# Fitting a minibinder to a TIGR04076 family protein

The surface this binder covered on its target, a TIGR04076 family protein, ran from a nonpolar helical patch, across a strand, to a proline-rich loop flanked by charged side chains. The 73-residue minibinder lay against it mainly through its second and third helices. Nothing here was measured: the structures were predicted, and every statement about binding was inferred from them.

Target sequence: MSGAGSAEGAGRHGGDVTELADLRIVVDRIEGRSVCGMSPGDWCEVTHSSRLRIPDGGHFCLYALAAALPLIPAKQRALDPGDWLAQDAEVACPDPEERLVMRIERTGTRRLPTEDLT

Starting binder: NRLIEEAKEIIEYMYENSDDSFIQDYAETMEMYIDLLENDDKLSDIMRKQLEQALKASLATMREEKEQIERNQ

Predicted starting complex, target first:
């Protein structure tokens, strides 16, 4: 290990760190009638383990989020590239009348102090 | 685990009895929940409970879809 790595230096200086993926949950398609006003391309984002963000002036369907939410902690972990969790996942919303499918994309990684994680 | 077994049964039923692409996407979503519940050894108790709740809700929806298929003969 060289002493020049800034990410390695941060871990040594700030105590334990954990590397987590940031995720984006994107509506891929809606083949029925959306009652929540969603459109393909609408998204929300999870950063810093648990911070949910929606674009200014936007919204995201609560029920679509509920279908994706159980996968988020596992998909945020440091993962081997061959792990299926490291791949984009398509997630169907529970409402069969809407016929909404989303993708969960890993958009990058972030080093966080381990004590800040929930 | 009875929840997982019932979910697997209805998923298999749907693959065999429905050509609806959304129903198949929904079954694949349920399979992801099941795979984590069965094989992921890093789940917290809270995340395990959330997966179980999502799978239970999904199972209820798929049971209604199965009943509709059977009524339509």
């Amino acid at each position: 290990m060289s002493g020049a790595g800034s990410a390695e230096g941060a871990g040594r200086h700030g105590g334990d760190v954990t590397e987590l993926a940031d995720l984006r949950i994107v509506v891929d398609r809606i083949e029925g009638r959306s009652v929540c006003g969603m459109s393909p391309g609408d998204w929300c984002e999870v950063t810093h383990s648990s911070r949910l963000r929606i674009p200014d002036g936007g919204h995201f369907c609560l029920y679509a989020l509920a279908a994706a939410l159980p996968l988020i902690p596992a998909k945020q972990r440091a993962l081997d590239p061959g792990d299926w969790l490291a791949q984009d996942a398509e997630v169907a919303c529970p409402d069969p009348e809407e016929r909404l499918v989303m993708r969960i994309e890993r958009t990058g990684t972030r080093r966080l102090p381990t004590e800040d994680l929930t | 685990n009875r929840l997982i077994e019932e979910a697997k049964e209805i998923i298999e039923y749907m693959y065999e009895n429905s050509d609806d692409s959304f129903i198949q996407d929904y079954a694949e979503t349920m399979e992801m929940y099941i795979d984590l519940l069965e094989n992921d050894d890093k789940l917290s108790d809270i995340m395990r409970k959330q997966l179980e709740q999502a799978l239970k809700a999904s199972l209820a929806t798929m049971r209604e879809e199965k009943e509709q298929i059977e009524r339509n003969q």

Each round mutated the template, meaning the best design up to that point, and was judged against it. Mutations always refer to the binder.

## The two ends of the interface

Round 1 made E65Q in helix 3, where the glutamate only grazed the target's P96. The change was predicted to strengthen binding. Q65 settled against P96, and the binder's Y33 picked up the target's P70. A neutral amide may sit more comfortably than a charge beside a proline ring. E65Q entered the template.

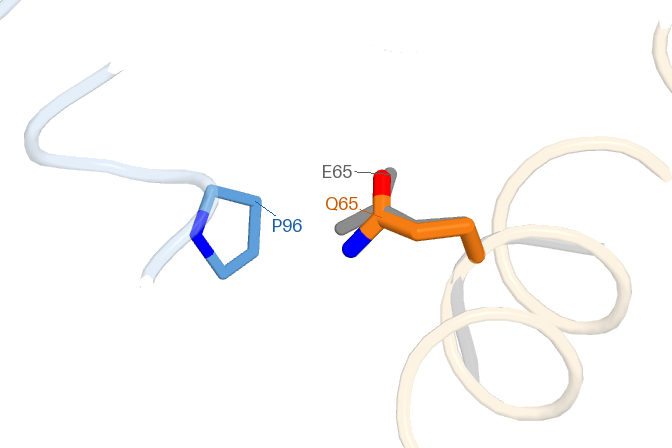
E65Q beside the target's P96, with the old side chain gray, the new one orange and target residues blue, as in every close-up. Dashes in these pictures mark polar contacts in a single prediction; the discussion ignores those that don't recur across predictions.

Round 2 combined L36Q and Q65R. L36, in helix 2, had nestled among the target's A74, W84 and L85, while Q65 rested on P96. Predicted affinity was much lower. Q36 only skimmed the patch, R65 found no lasting partner, and the binder's D35 lost its hydrogen bond to the target's W84. A polar group on a greasy patch was a plausible cause, but the mutations were not separated, and both were dropped.

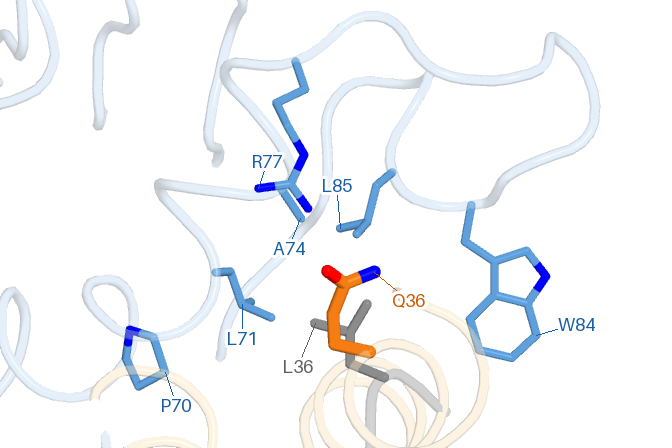
L36Q among the target's L71, A74, W84 and L85.

## The proline loop and the R77 edge

Round 3 tried F22W in helix 2. The phenylalanine had lain against the target's A92, P96, R99 and V101. Predicted affinity was essentially unchanged, so the template stayed. W22 hydrogen-bonded to the target's C93 backbone and covered P94, P96 and R99, but left A92 and V101. Gains and losses may have cancelled.

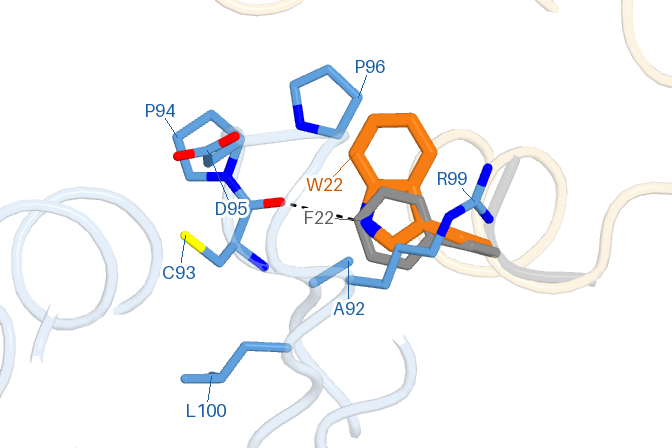
F22W with the target's C93, P94, P96 and R99.

Round 4 paired F22W with T29N, replacing a threonine that hydrogen-bonded to the target's A92 backbone. The pair was predicted to weaken binding and was set aside. N29 kept that bond and touched V91 and A92, but the binder's D25, M32 and K42 each lost packing. Since F22W alone had been neutral, T29N was the likelier culprit, perhaps because its different shape shifted the helix.

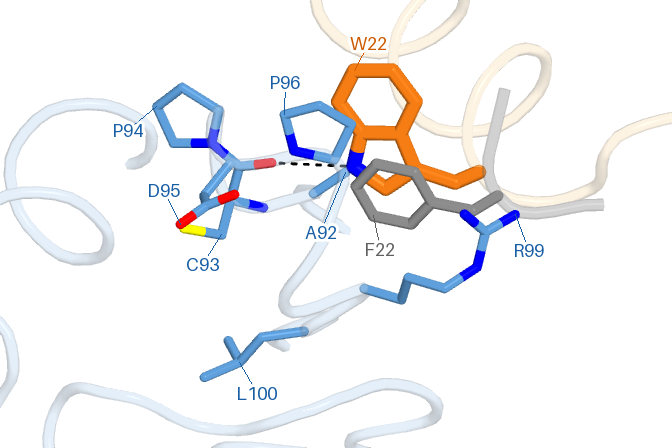
F22W, made here alongside T29N, near the target's A92, C93 and P96.

Round 5 made K42Y in the loop after helix 2, where the lysine leaned on the target's R77. The variant was a poorer predicted binder and was not kept. Y42 leaned on the same arginine, so the contacts offered no explanation.

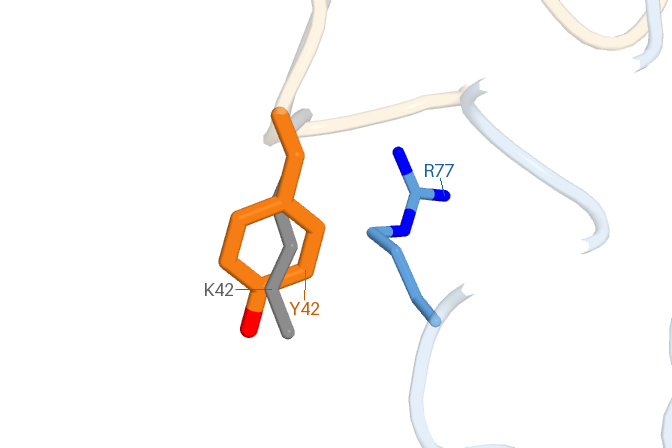
K42Y next to the target's R77.

Round 6 joined F22W to Y26L. F22 still occupied the site by the target's P96 and R99, and Y26, a helical turn along, covered A92 and P94. Together they were predicted to stabilize the complex. W22 again bonded to the C93 backbone, and L26 kept the tyrosine's partners. New hydrogen bonds ran from the binder's S21 to the target's E31, and from its T61 to the P94 backbone.

Comparison with round 3 pointed to Y26L as the difference, at least with tryptophan present. The smaller leucine may have let the binder seat better around the loop. Both mutations were carried forward.

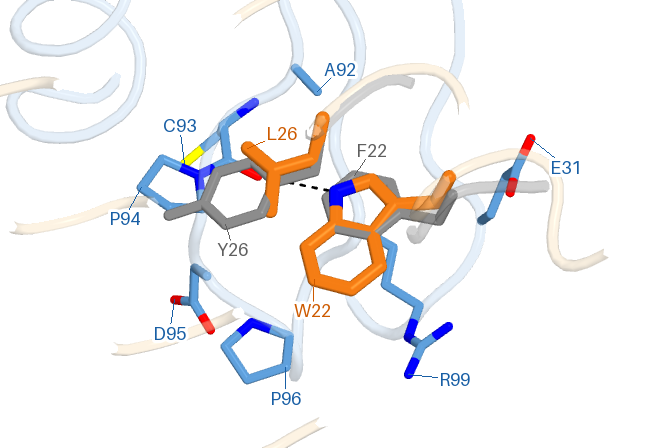
F22W and Y26L against the target's A92, C93, P94 and P96.

Round 7 tested W22Q, removing the ring that bonded to the target's C93 and spread over P94, D95, P96 and R99. Predicted affinity fell. Q22 touched only E31 and R99, and the binder's Q65 lost a hydrogen bond to R99. The prolines seemed to favor a broad aromatic face, which either phenylalanine or tryptophan could supply. W22 stayed.

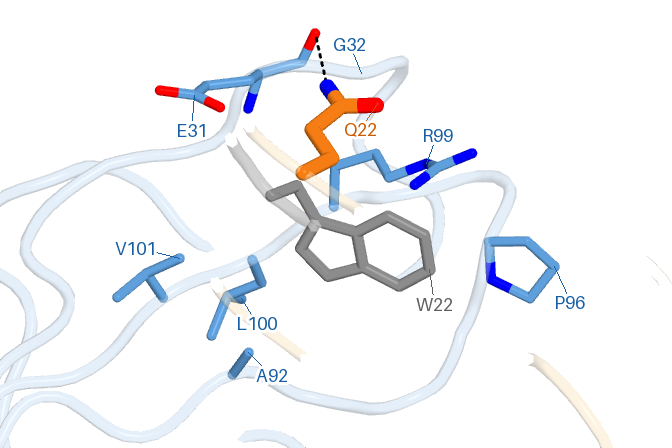
W22Q near the target's E31, P96 and R99.

## The beginning of helix 2

Round 8 made Q24H at a position with no persistent target contact. Predicted binding held level. The histidine found no partner either, as expected for a site outside the interface, and it was not adopted.

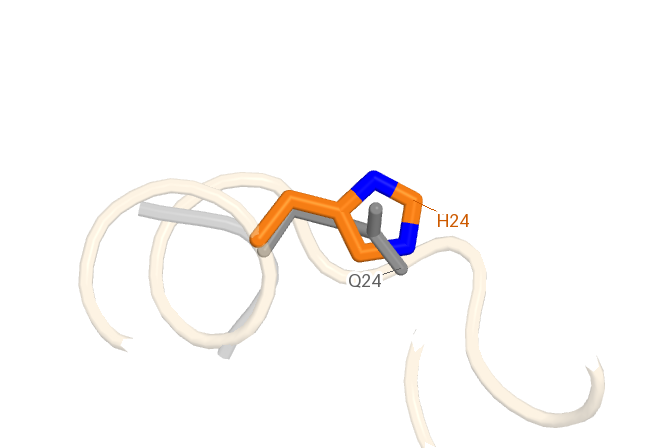
Q24H, with no target residue near enough to draw.

Round 9 brought D25W. The aspartate formed a salt bridge with the target's R29 and touched V101, but also sat near the negative E31 and E90. This was an equally good predicted binder, and the template stood. W25 rested against E90 and V101. Added packing and relief from repulsion may have offset the missing salt bridge.

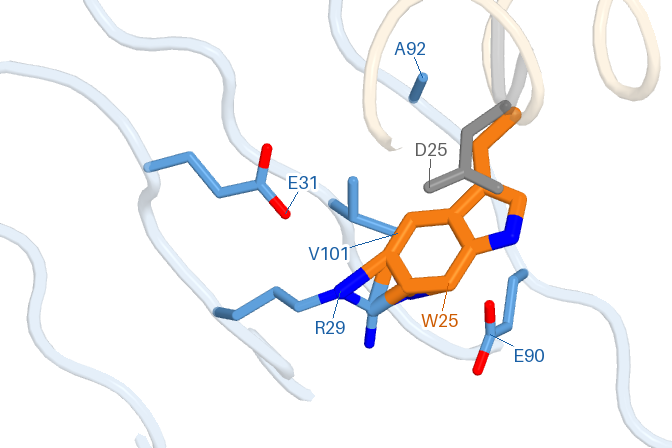
D25W among the target's R29, E31, E90 and V101.

Round 10 made S21P, replacing the serine that hydrogen-bonded to the target's E31. The predicted stability of the complex hardly moved. P21 merely brushed E31, suggesting that the bond was worth little, and proline is often tolerated in a helix's first turn. The template kept its serine.

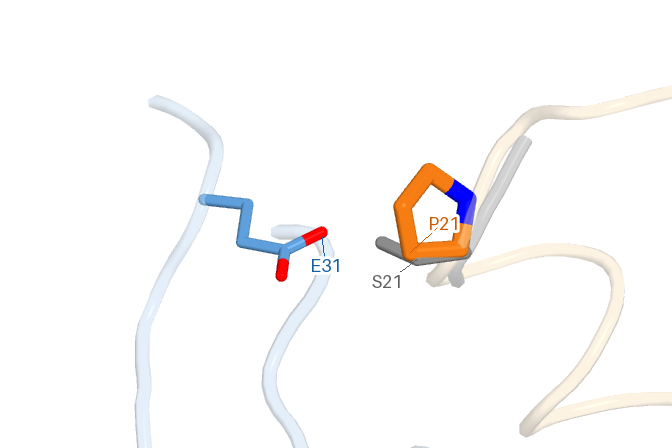
S21P beside the target's E31.

Round 11 replaced the same E31-bonded serine through S21D. Again, predicted affinity was about the same, and nothing was carried forward. D21 put a negative charge near the target's glutamate at no evident cost, possibly because water screened the pair.

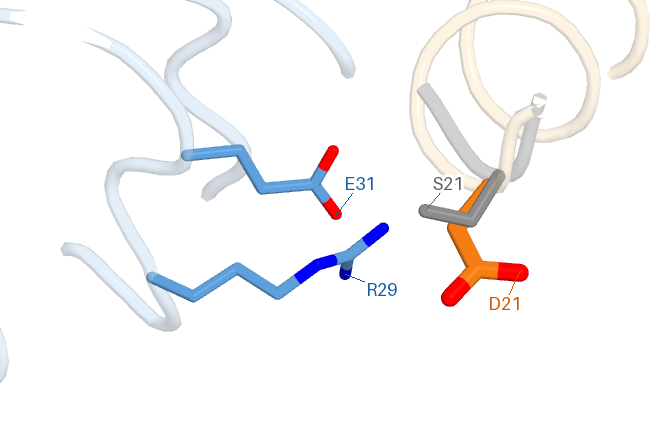
S21D with the target's R29 and E31.

## Across the helical patch and the strand

Round 12 made L51W in helix 3, where the leucine lay against the target's P70. The mutation was predicted to destabilize the complex. Yet W51 kept that contact and added a hydrogen bond to the P70 backbone, while the binder's Y33 regained its own contact with P70. The contacts did not account for the loss, though the larger ring may have been awkward to accommodate. L51 remained.

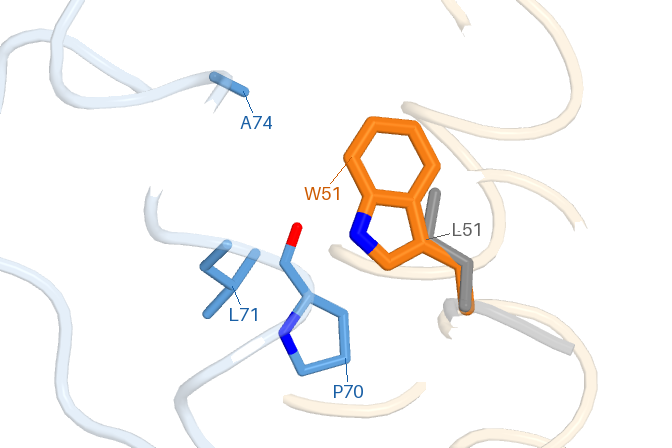
L51W by the target's P70, L71 and A74.

Round 13 tried L26I, exchanging the leucine on the target's A92 and P94 for its isomer. Predicted binding was comparable. I26 held the same partners, although the binder's Q65 lost its bond to the target's R99. Either compact aliphatic shape appeared to fit, and leucine stayed.

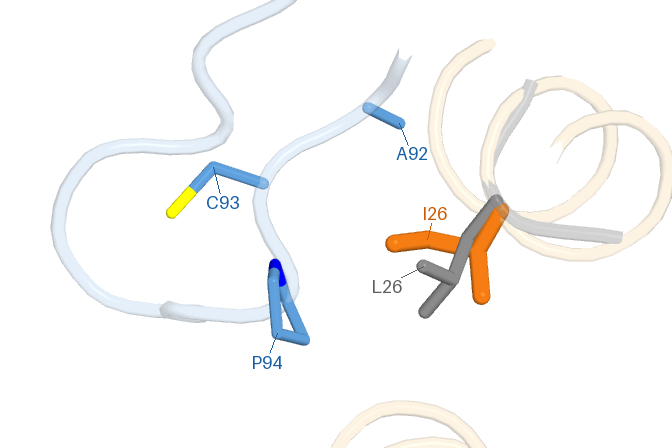
L26I against the target's A92, C93 and P94.

Round 14 made M32N. This helix 2 methionine had reached the target's L71, W84 and A89. Predicted affinity showed no real change, leaving the template as it was. N32 touched only W84, and the binder's D35 no longer packed against that ring. The methionine's wider reach apparently contributed little.

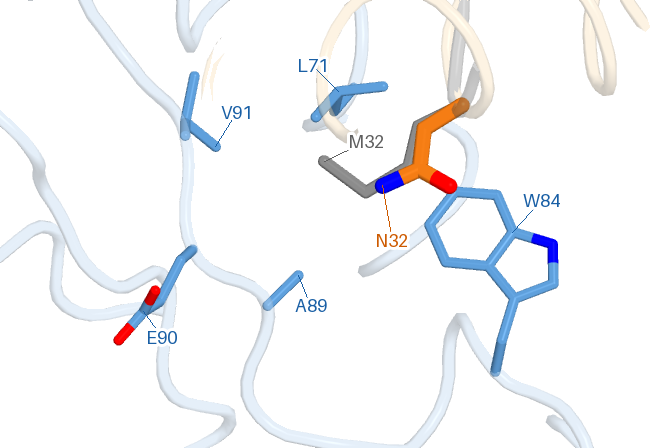
M32N near the target's L71, W84 and A89.

Round 15 introduced M47D early in helix 3, where the methionine rested on the target's P73. The result was a better predicted binder. D47 touched the same proline and gained no new partner, leaving the cause uncertain. Aspartate often suits the start of a helix, and the target's nearby R77 may have favored a negative charge. M47D joined the template.

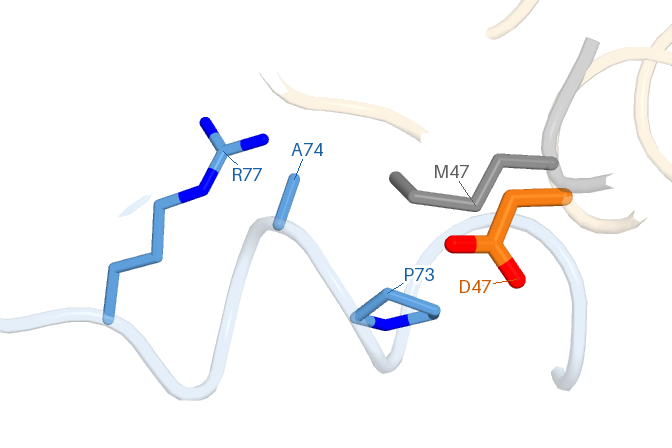
M47D with the target's P73, A74 and R77.

## Around W84, L85 and P70

Round 16 combined M32D and K42Y, changing the methionine on the target's L71, W84 and A89 and the lysine on R77. Predicted affinity stayed roughly where it was, and neither was kept. D32 retained only W84, while Y42 lay against R77. K42Y alone had hurt on an earlier template, and the contacts did not reveal whether M32D or the intervening changes made up for it.

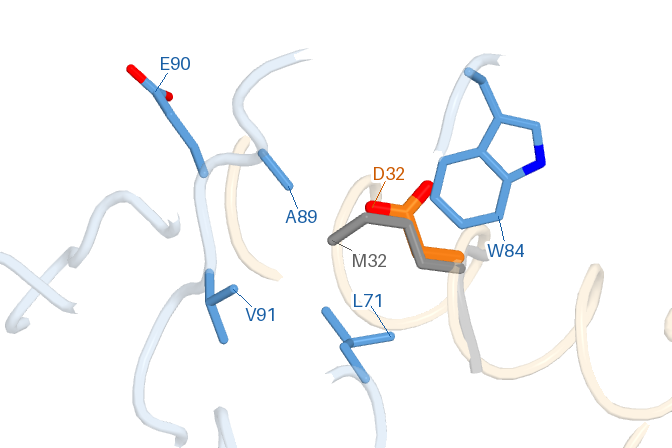
M32D beside the target's L71, W84 and A89.

Round 17 made L26F and L43Y. L26 covered the target's A92 and P94, and the loop residue L43 only grazed R77. The pair was predicted to weaken binding sharply. F26 kept the leucine's partners, while Y43 reached the target's L79, D83 and L85 and hydrogen-bonded to D83. Meanwhile the binder's L36 came away from A74 and W84. The new loop contacts may have displaced it, or a ring at position 26 may have crowded the other end. Neither mutation was tested alone, and both were discarded.

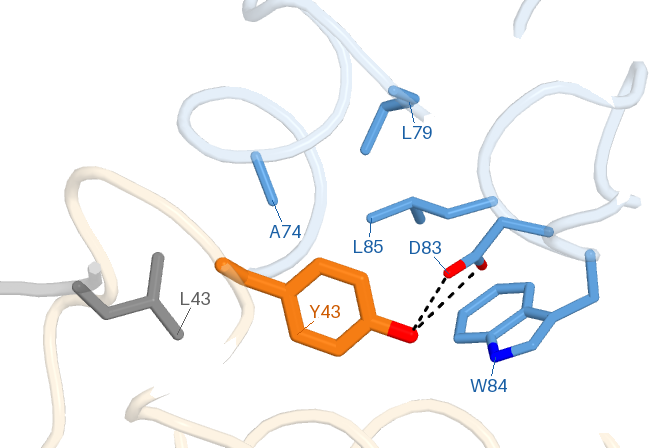
L43Y near the target's L79, D83 and L85, with the old binder laid onto the new pose.

Round 18 paired L26I with L36E, altering the leucine on the target's A92 and P94 and the one among A74, W84 and L85. This was a far poorer predicted binder and was rejected. I26 kept its contacts, but E36 held only A74, and the binder's D35, K42 and D47 lost their links to W84, R77 and P73, respectively. L26I had been harmless in round 13, which implicated L36E. As round 2 had suggested, this nonpolar patch probably could not repay the cost of stripping water from a polar group.

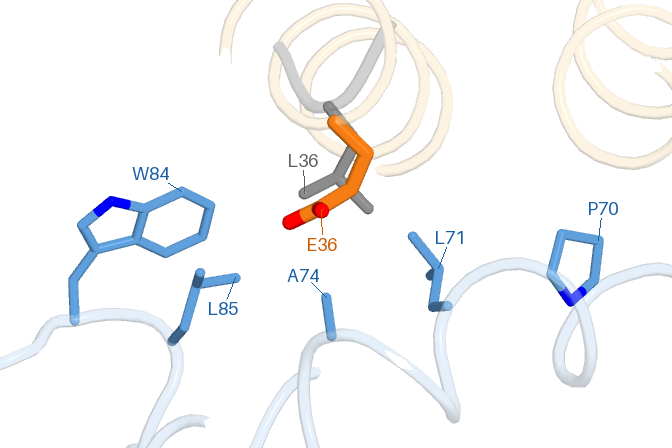
L36E among the target's A74, W84 and L85.

Round 19 made W22A and L51W. W22 had bonded to the target's C93 backbone and covered P94, P96 and R99, while L51 sat on P70. Predicted affinity dropped steeply, and the binder could no longer be placed reliably, so no new contacts could be read. L51W had already hurt alone, and losing the ring at position 22 probably compounded the damage. Neither was kept.

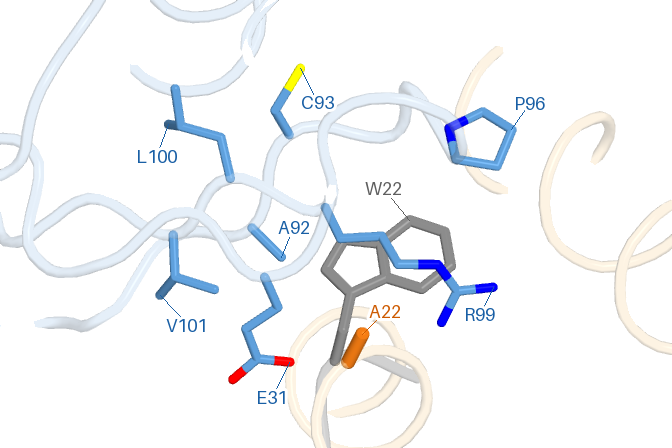
W22A near the target's C93, P96 and R99, with the variant laid onto the earlier design's pose.

## What this surface asks of a binder

The best design was the template from round 15, carrying F22W, Y26L, M47D and E65Q. It was a far better predicted binder than the starting design, with a confidently modelled interface.

Final binder: NRLIEEAKEIIEYMYENSDDSWIQDLAETMEMYIDLLENDDKLSDIDRKQLEQALKASLATMREQKEQIERNQ

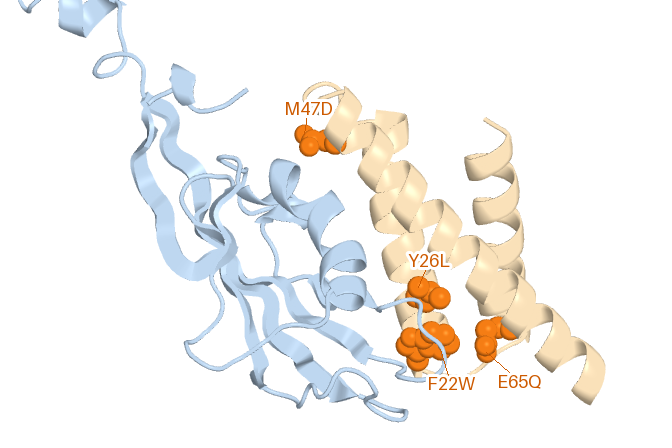
The whole final complex, with the target pale blue, the binder pale orange and side chains that differ from the start as orange spheres.

The predictions favored two nonpolar anchors on the binder's helix 2: an aromatic ring at position 22 against the target's proline loop and R99, and leucine at 36 among A74, W84 and L85. Between them, they favored leucine or isoleucine at 26 and threonine at 29, bonded to the target's A92 backbone. On helix 3, they preferred aspartate at 47, leucine at 51 and glutamine at 65.

Binder positions 21, 24, 25 and 32 tolerated the substitutions tried, even when a hydrogen bond or salt bridge disappeared. The predictions argued against small or polar residues at 22, polar or charged ones at 36, asparagine at 29 and tryptophan at 51. Tyrosine at 42 brought no benefit, and aromatic rings at 26 and 43 together fared badly. Extra contacts alone did not raise predicted affinity, and designs in which either anchor lost its hold fared worse.